The target is a bacterial DUF2283 domain-containing protein.

Target sequence: MKVKYFAETDTLLIEFRDAPVAETRDLDENTVLDLDAQGNICSITVEHASTRTGSPEFSYEQIAA

Starting nanobody (VHH), numbered sequentially along the chain: QWQLVESGGGLVQAGGSLRLSCTASGRMSDIYFVGWYRQTAGNEREWVAYIFSGGTTLYADSVKGRFTISRDNAKNTVYLQMNSLKPEDTAVYYCAALGLYRSSSGSLVVEYSWGQGTPVTVSS

Every structure and effect described here comes from a computed model of the interface, not from measurement.

Trial 1 makes the change p.Tyr50Ile in the starting nanobody, the first baseline, and is predicted to render it less potent at binding the target. In CDR2, Tyr50 rests against target Ile41 and hydrogen-bonds to its backbone. An isoleucine side chain cannot make that bond, which may explain the loss, though the variant cannot be placed reliably on the target.

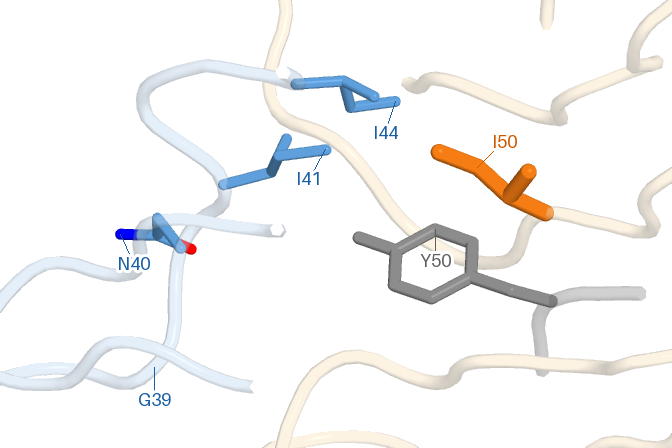
The p.Tyr50Ile site, with the old side chain in gray, the new one in orange, and target Gly39, Asn40, Ile41 and Ile44 in blue. Throughout, dashed lines are the polar contacts of just the one model drawn; the description keeps to bonds found in a majority of the models.

Should p.Leu98Asp/p.Leu108Tyr/p.Tyr112Phe (trial 2) be adopted, the target is expected to be held more weakly. In the baseline's CDR3, Leu98 meets target Ile14 and Phe16, Leu108 meets target Tyr5 and Thr53, and Tyr112 meets target Met1 and Phe16. The new binding geometry is uncertain. Putting a charged aspartate against hydrophobic residues is a plausible cost, but the changes are not tested separately.

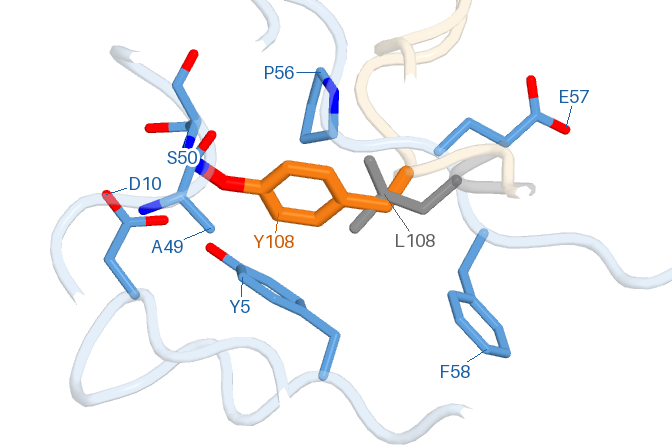
The p.Leu108Tyr site with target Tyr5, Ala49 and Phe58.

In trial 3, p.Tyr50Trp/p.Ser53Asn/p.Leu98Asn, when placed in the baseline, shifts predicted binding unfavorably. Binder Ser53 only grazes target Arg52, so the likelier costs are losing the Tyr50 hydroxyl and bringing a polar amide to target Ile14 and Phe16. No dependable model of the complex is available to check this.

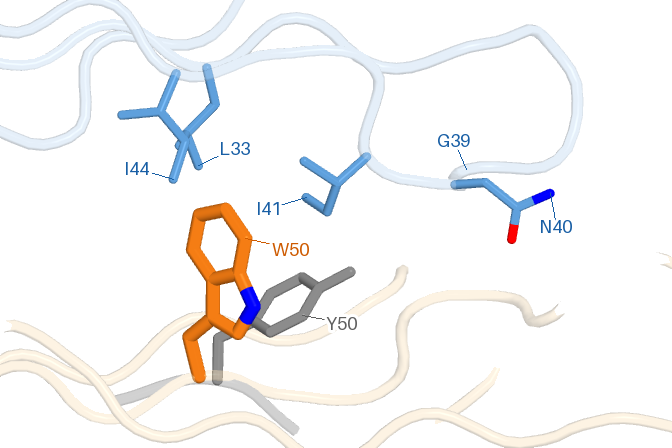
The p.Tyr50Trp site with target Leu33, Gly39 and Ile41.

When p.Leu108Ser is introduced in trial 4, predicted binding improves. Leucine lies against target Tyr5 and Thr53. Serine instead hydrogen-bonds to target Thr53 and the Ser55 backbone, touches target Phe58, and pairs its main chain with target Glu57 and Ser59. Further along, binder Tyr112 gains a backbone bond to target Ile63. The small polar residue appears to let CDR3 lie along the target strand, as in a β-sheet. The change joins the baseline.

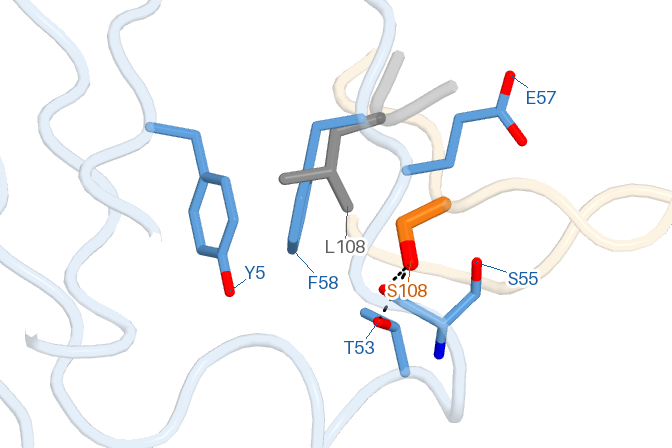
The p.Leu108Ser site with target Tyr5, Thr53, Ser55, Glu57 and Phe58.

Trial 5 logs p.Tyr32Ile, and predicted affinity is greatly improved. In CDR1, tyrosine hydrogen-bonds to target Thr31 and contacts target Val46 and Arg52, whereas isoleucine sits on target Ile44. Binder Leu100 now reaches target Val46 and Phe58, and binder Trp114 reaches target Ala64. A compact aliphatic side chain may allow closer hydrophobic seating, outweighing the loss of hydrogen bonds here and between binder Ser53 and target Arg52. This change is also carried forward.

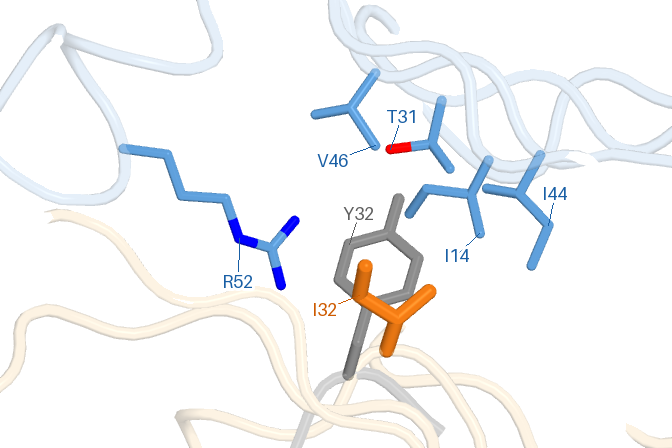
The p.Tyr32Ile site with target Thr31, Ile44, Val46 and Arg52.

According to the prediction, the p.Leu98Met/p.Ser107His/p.Val109Arg variant of trial 6 binds worse than the baseline. His107 adds a hydrogen bond to target Glu57, and Arg109 a salt bridge to target Glu61. However, Met98 lacks leucine's contact with target Phe16, while binder Ile32 and Phe33 lose target Ile44 and Ile41, respectively. The polar gains seem not to repay the lost hydrophobic packing.

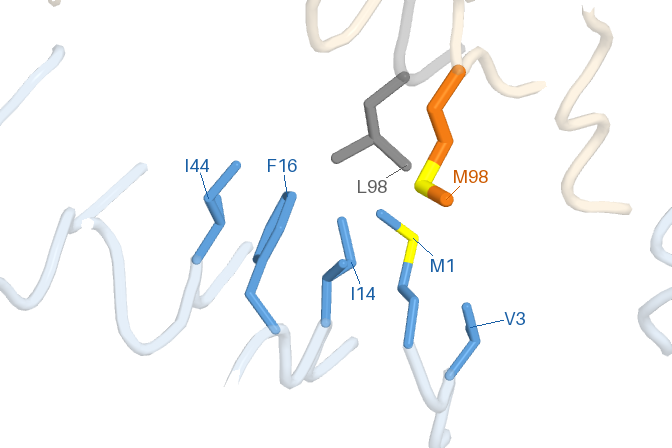
The p.Leu98Met site with target Ile14, Phe16 and Ile44.

In trial 7, p.Leu100Gln renders the nanobody a less potent binder in the model. Leucine nestles among target Leu12, Val46, Arg52, Thr53 and Phe58. Glutamine hydrogen-bonds to target Arg52 and the Ala49 backbone but gives up Leu12 and Val46, suggesting that this pocket is better served by nonpolar contact.

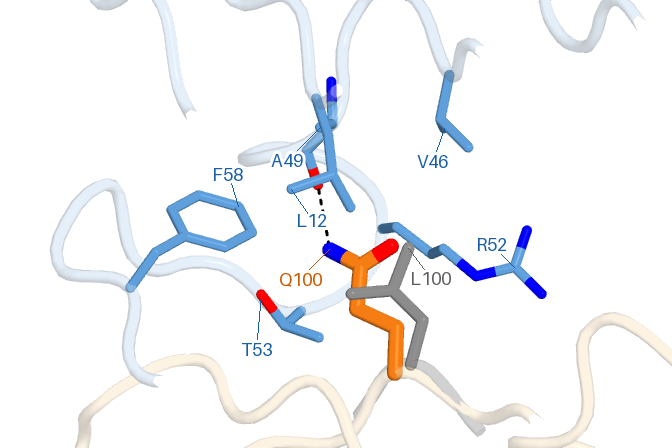
The p.Leu100Gln site with target Leu12, Val46, Ala49 and Arg52.

Should p.Ile32Tyr/p.Ser107Lys/p.Ser108Leu (trial 8) be adopted, the target is predicted to be held far more weakly. Tyr32 regains its bond to target Thr31, but Leu108 lacks serine's hydrogen bonds, and Lys107 finds no lasting partner where serine touched target Glu57. Undoing both accepted changes probably accounts for much of the drop, and the lysine's share is unknown.

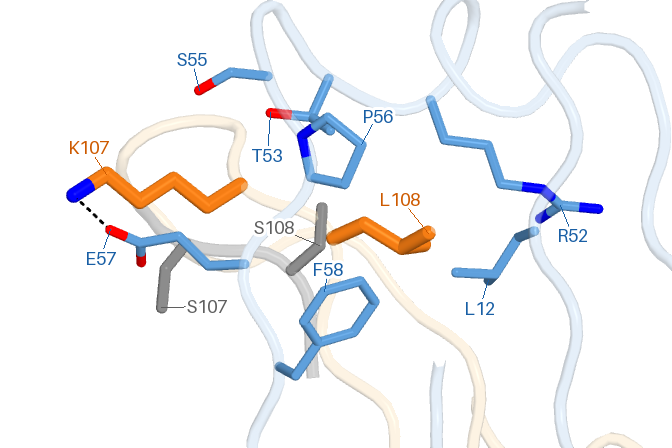
The p.Ser107Lys/p.Ser108Leu sites with target Leu12, Thr53, Ser55 and Glu57.

Placed in the baseline for trial 9, p.Ser108Arg/p.Tyr112His/p.Ser113Gly shifts computed binding very unfavorably. Binder Ser108 and Tyr112 normally fasten opposite ends of the target's Glu57 to Ile63 strand, while binder Ser113 just brushes Ile63. Disturbing both ends could loosen the pairing, but the modelled complex is too uncertain to show new contacts.

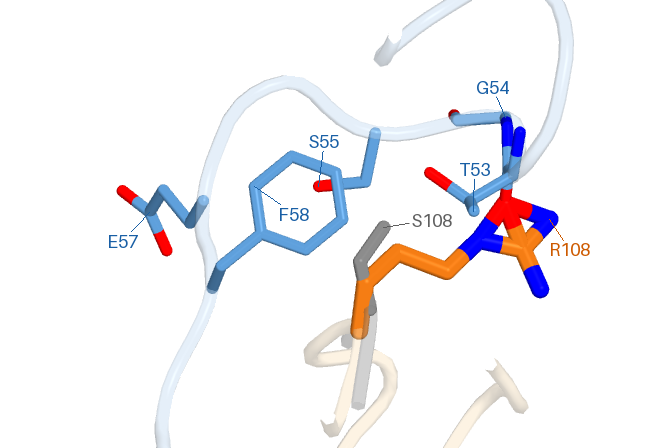
The p.Ser108Arg site with target Thr53, Ser55, Glu57 and Phe58.

When trial 10 introduces p.Phe33Tyr/p.Arg102Gly/p.Glu111His, modelled binding improves. Tyr33 keeps phenylalanine's contacts with target Phe16, Ile41 and Ile44, and Gly102 largely gives up arginine's contact with target Thr53. Binder Glu111 sits near the like-charged target Glu61, whereas His111 hydrogen-bonds to it, and binder Val109 and Tyr112 gain contacts with target Glu61 and Gln62, respectively. Relief of repulsion is a reasonable explanation, although no variant isolates it. All three changes enter the baseline.

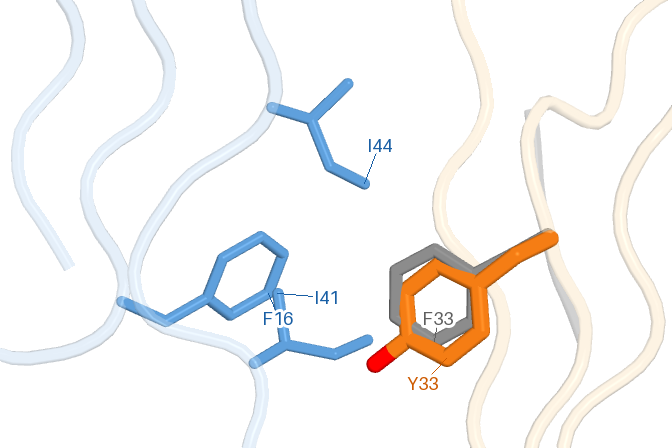
The p.Phe33Tyr site with target Phe16, Ile41 and Ile44.

Trial 11 logs p.Ser108His, with predicted affinity much worsened. Histidine preserves serine's hydrogen bonds and adds packing against target Ser50 and Glu57, so the local contacts do not explain the result. The cost may arise further along the strand, where binder His111 loses its bond to target Glu61 and binder Trp114 its backbone pairing with target Ile63.

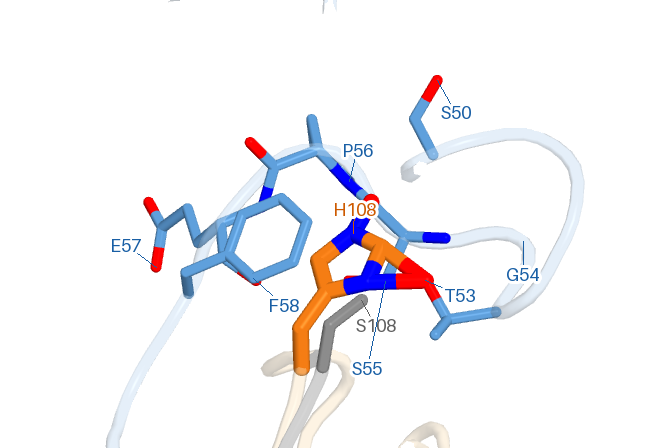
The p.Ser108His site with target Ser50, Thr53, Ser55, Glu57 and Phe58.

The prediction for trial 12 has the p.Phe52Trp/p.Ser107Leu/p.Tyr112Trp variant binding far worse than the baseline. Trp112 retains tyrosine's contacts, and Leu107 settles against target Glu57. In CDR2, Trp52 keeps target Leu27 but trades target Leu33 and Ile41 for Thr31, while binder Ile32 leaves target Ile44. The larger ring at 52 may fit this hydrophobic patch poorly, though the other changes could contribute.

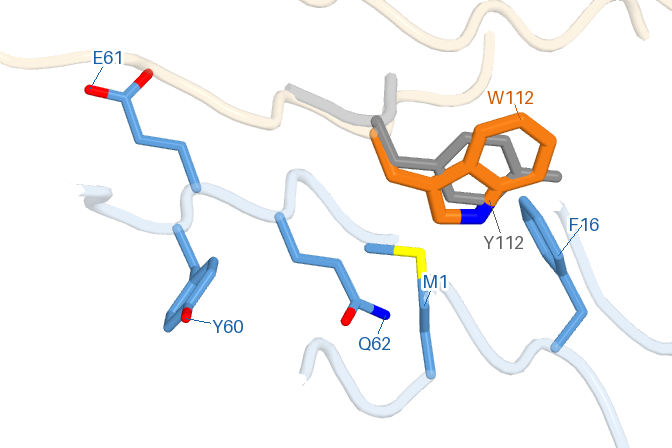
The p.Tyr112Trp site with target Met1, Phe16 and Gln62.

In trial 13, p.Leu58Glu is computed to make the nanobody less potent at binding. Leucine only skims target Arg25, Leu33 and Leu35. Glutamate forms a salt bridge with that arginine, but binder Phe52 loses target Ile41. An ion pair at the rim may be worth too little to cover the lost packing and the cost of shedding water.

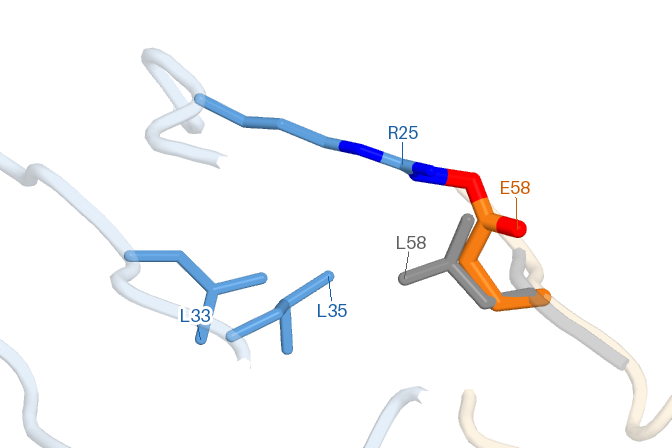
The p.Leu58Glu site with target Arg25, Leu33 and Leu35.

Should p.Tyr112Thr (trial 14) be adopted, a far weaker hold on the target is expected. Tyrosine covers target Met1, Phe16 and Gln62 while its backbone pairs with target Glu61 and Ile63. Threonine makes only glancing contact with Gln62 and Ile63, and binder Tyr33 loses target Ile41. The aromatic ring thus seems to help anchor the main chain as well as cover hydrophobic surface.

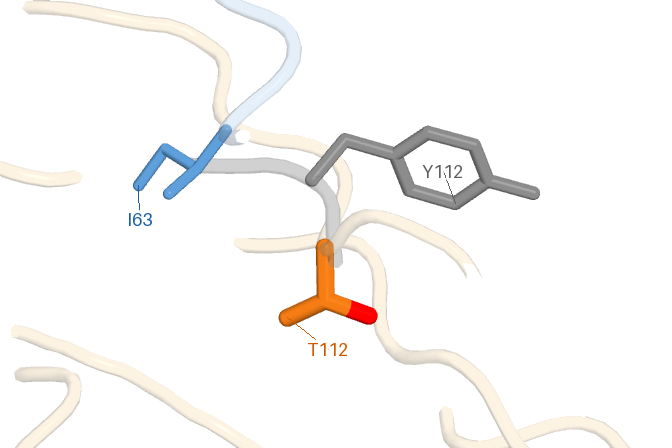
The p.Tyr112Thr site with target Ile63, the old binder overlaid on the new pose.

In trial 15, p.Tyr33Trp/p.Leu58Ala/p.Val109Tyr, placed in the baseline, shifts predicted binding sharply for the worse. Trp33 touches the same target residues as tyrosine, Ala58 stays peripheral, and Tyr109 meets target Ser59 instead of Glu61. Binder Ile32 loses target Ile44, and binder Trp47 and Tyr50 lose bonds to the target backbone at Gln38 and Gly39. Added bulk may displace these neighbors, but no single change can be blamed.

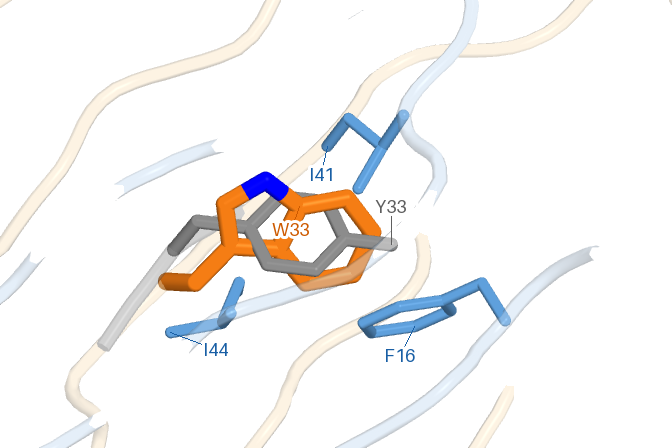
The p.Tyr33Trp site with target Phe16, Ile41 and Ile44.

When p.Ser108Tyr is introduced in trial 16, predicted binding declines steeply. The ring lies against target Tyr5 and Ala49, and serine's whole hydrogen-bond network disappears. Binder Trp114 also loses target Ile63 and Ala64, consistent with a misfit at 108 spreading along the paired strand.

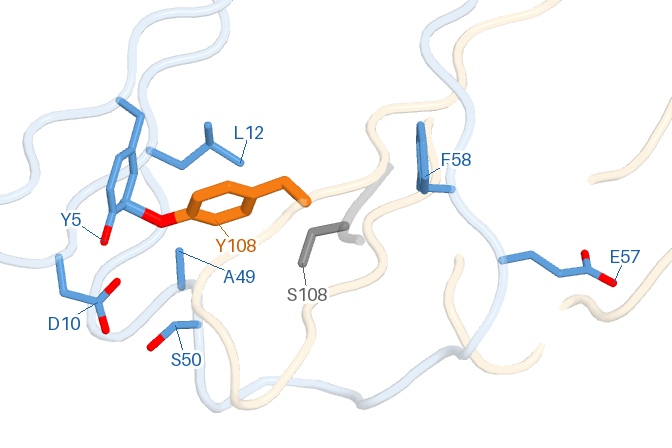
The p.Ser108Tyr site with target Tyr5, Ala49, Glu57 and Phe58.

Trial 17 logs p.Gly102Ala, and predicted affinity is roughly maintained. Either residue scarcely reaches target Thr53. Binder Tyr101 gains a hydrogen bond to target Glu61 while binder Phe52 and Leu100 lose some packing, and these shifts may cancel. The baseline keeps glycine.

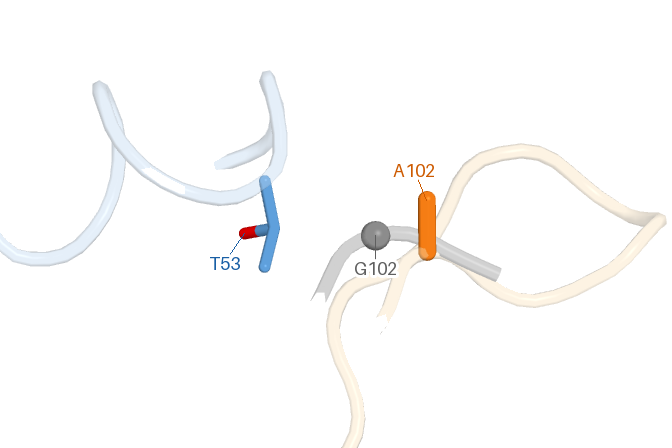
The p.Gly102Ala site with target Thr53.

According to the model, the p.Ser108Trp variant of trial 18 binds worse than the baseline. Tryptophan spreads across target Ala49, Ser50, Thr53, Phe58 and Tyr60, but of serine's hydrogen bonds it keeps only the backbone pairing with target Ser59. Binder Val110 and Tyr112 lose backbone bonds to target Ser59 and Glu61, respectively. The broad packing may partly offset this, which would explain a smaller penalty than for histidine or tyrosine.

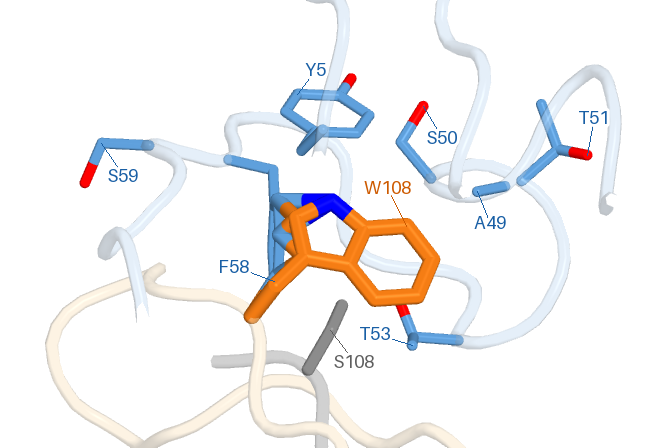
The p.Ser108Trp site with target Ala49, Ser50, Thr53, Phe58 and Ser59.

In trial 19, p.Val110His is predicted to render the nanobody far less potent at binding. Valine sits among target Val3, Leu12, Ile14 and Tyr60, with its backbone paired to target Ser59 and Glu61. A larger, polar ring probably suits that hydrophobic pocket badly, although the variant yields no trustworthy arrangement to inspect.

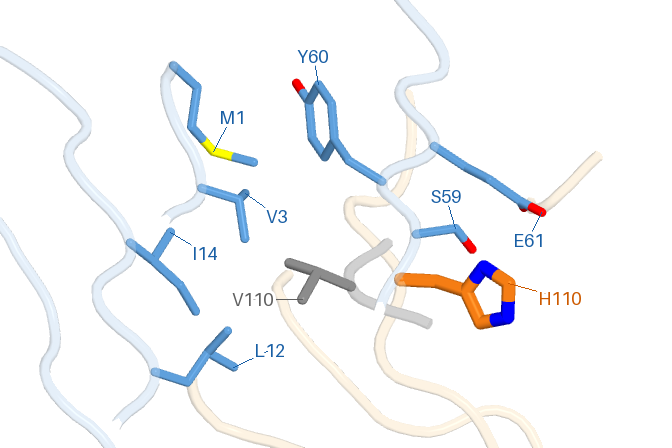
The p.Val110His variant overlaid on the earlier design's pose, with target Val3, Leu12, Ile14 and Tyr60.

The best design overall is the baseline set in trial 10. It carries p.Tyr32Ile/p.Phe33Tyr/p.Arg102Gly/p.Leu108Ser/p.Glu111His, has a confidently modelled interface, and is predicted to bind far better than the start.

Its sequence: QWQLVESGGGLVQAGGSLRLSCTASGRMSDIIYVGWYRQTAGNEREWVAYIFSGGTTLYADSVKGRFTISRDNAKNTVYLQMNSLKPEDTAVYYCAALGLYGSSSGSSVVHYSWGQGTPVTVSS

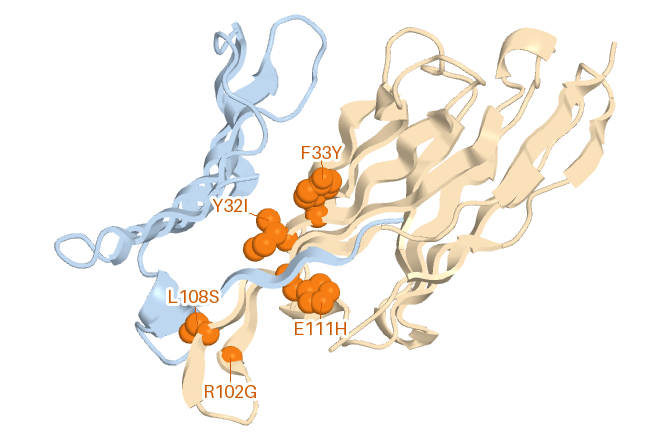
The whole final complex, with the target in pale blue, the binder in pale orange, and side chains that differ from the start as orange spheres.

The predictions favor a binder whose CDR3 pairs, backbone to backbone, with the target strand from Glu57 to Ile63, using binder positions 108, 110 and 112 and the adjoining framework Trp114. Small, hydrogen-bonding serine beats every larger residue tried at 108. Compact, hydrophobic valine suits 110, and an aromatic ring suits 112, over target Met1 and Phe16. At 111, a hydrogen-bond partner for target Glu61 looks preferable to an acid, though that evidence comes from a combined change.

Beside the strand, the models favor close hydrophobic packing from binder Ile32, Leu98 and Leu100 and the rings of Tyr33 and Phe52, with Trp47 and Tyr50 bonding to the backbone of the target's Gln38 to Ile41 loop. Binder position 102 accepts glycine or alanine. The predictions argue against tyrosine at 32, bulk at 108, polar residues at 100 or 110, and removing the ring at 50 or 112. They also disfavor new salt bridges or hydrogen bonds that come at the expense of hydrophobic packing.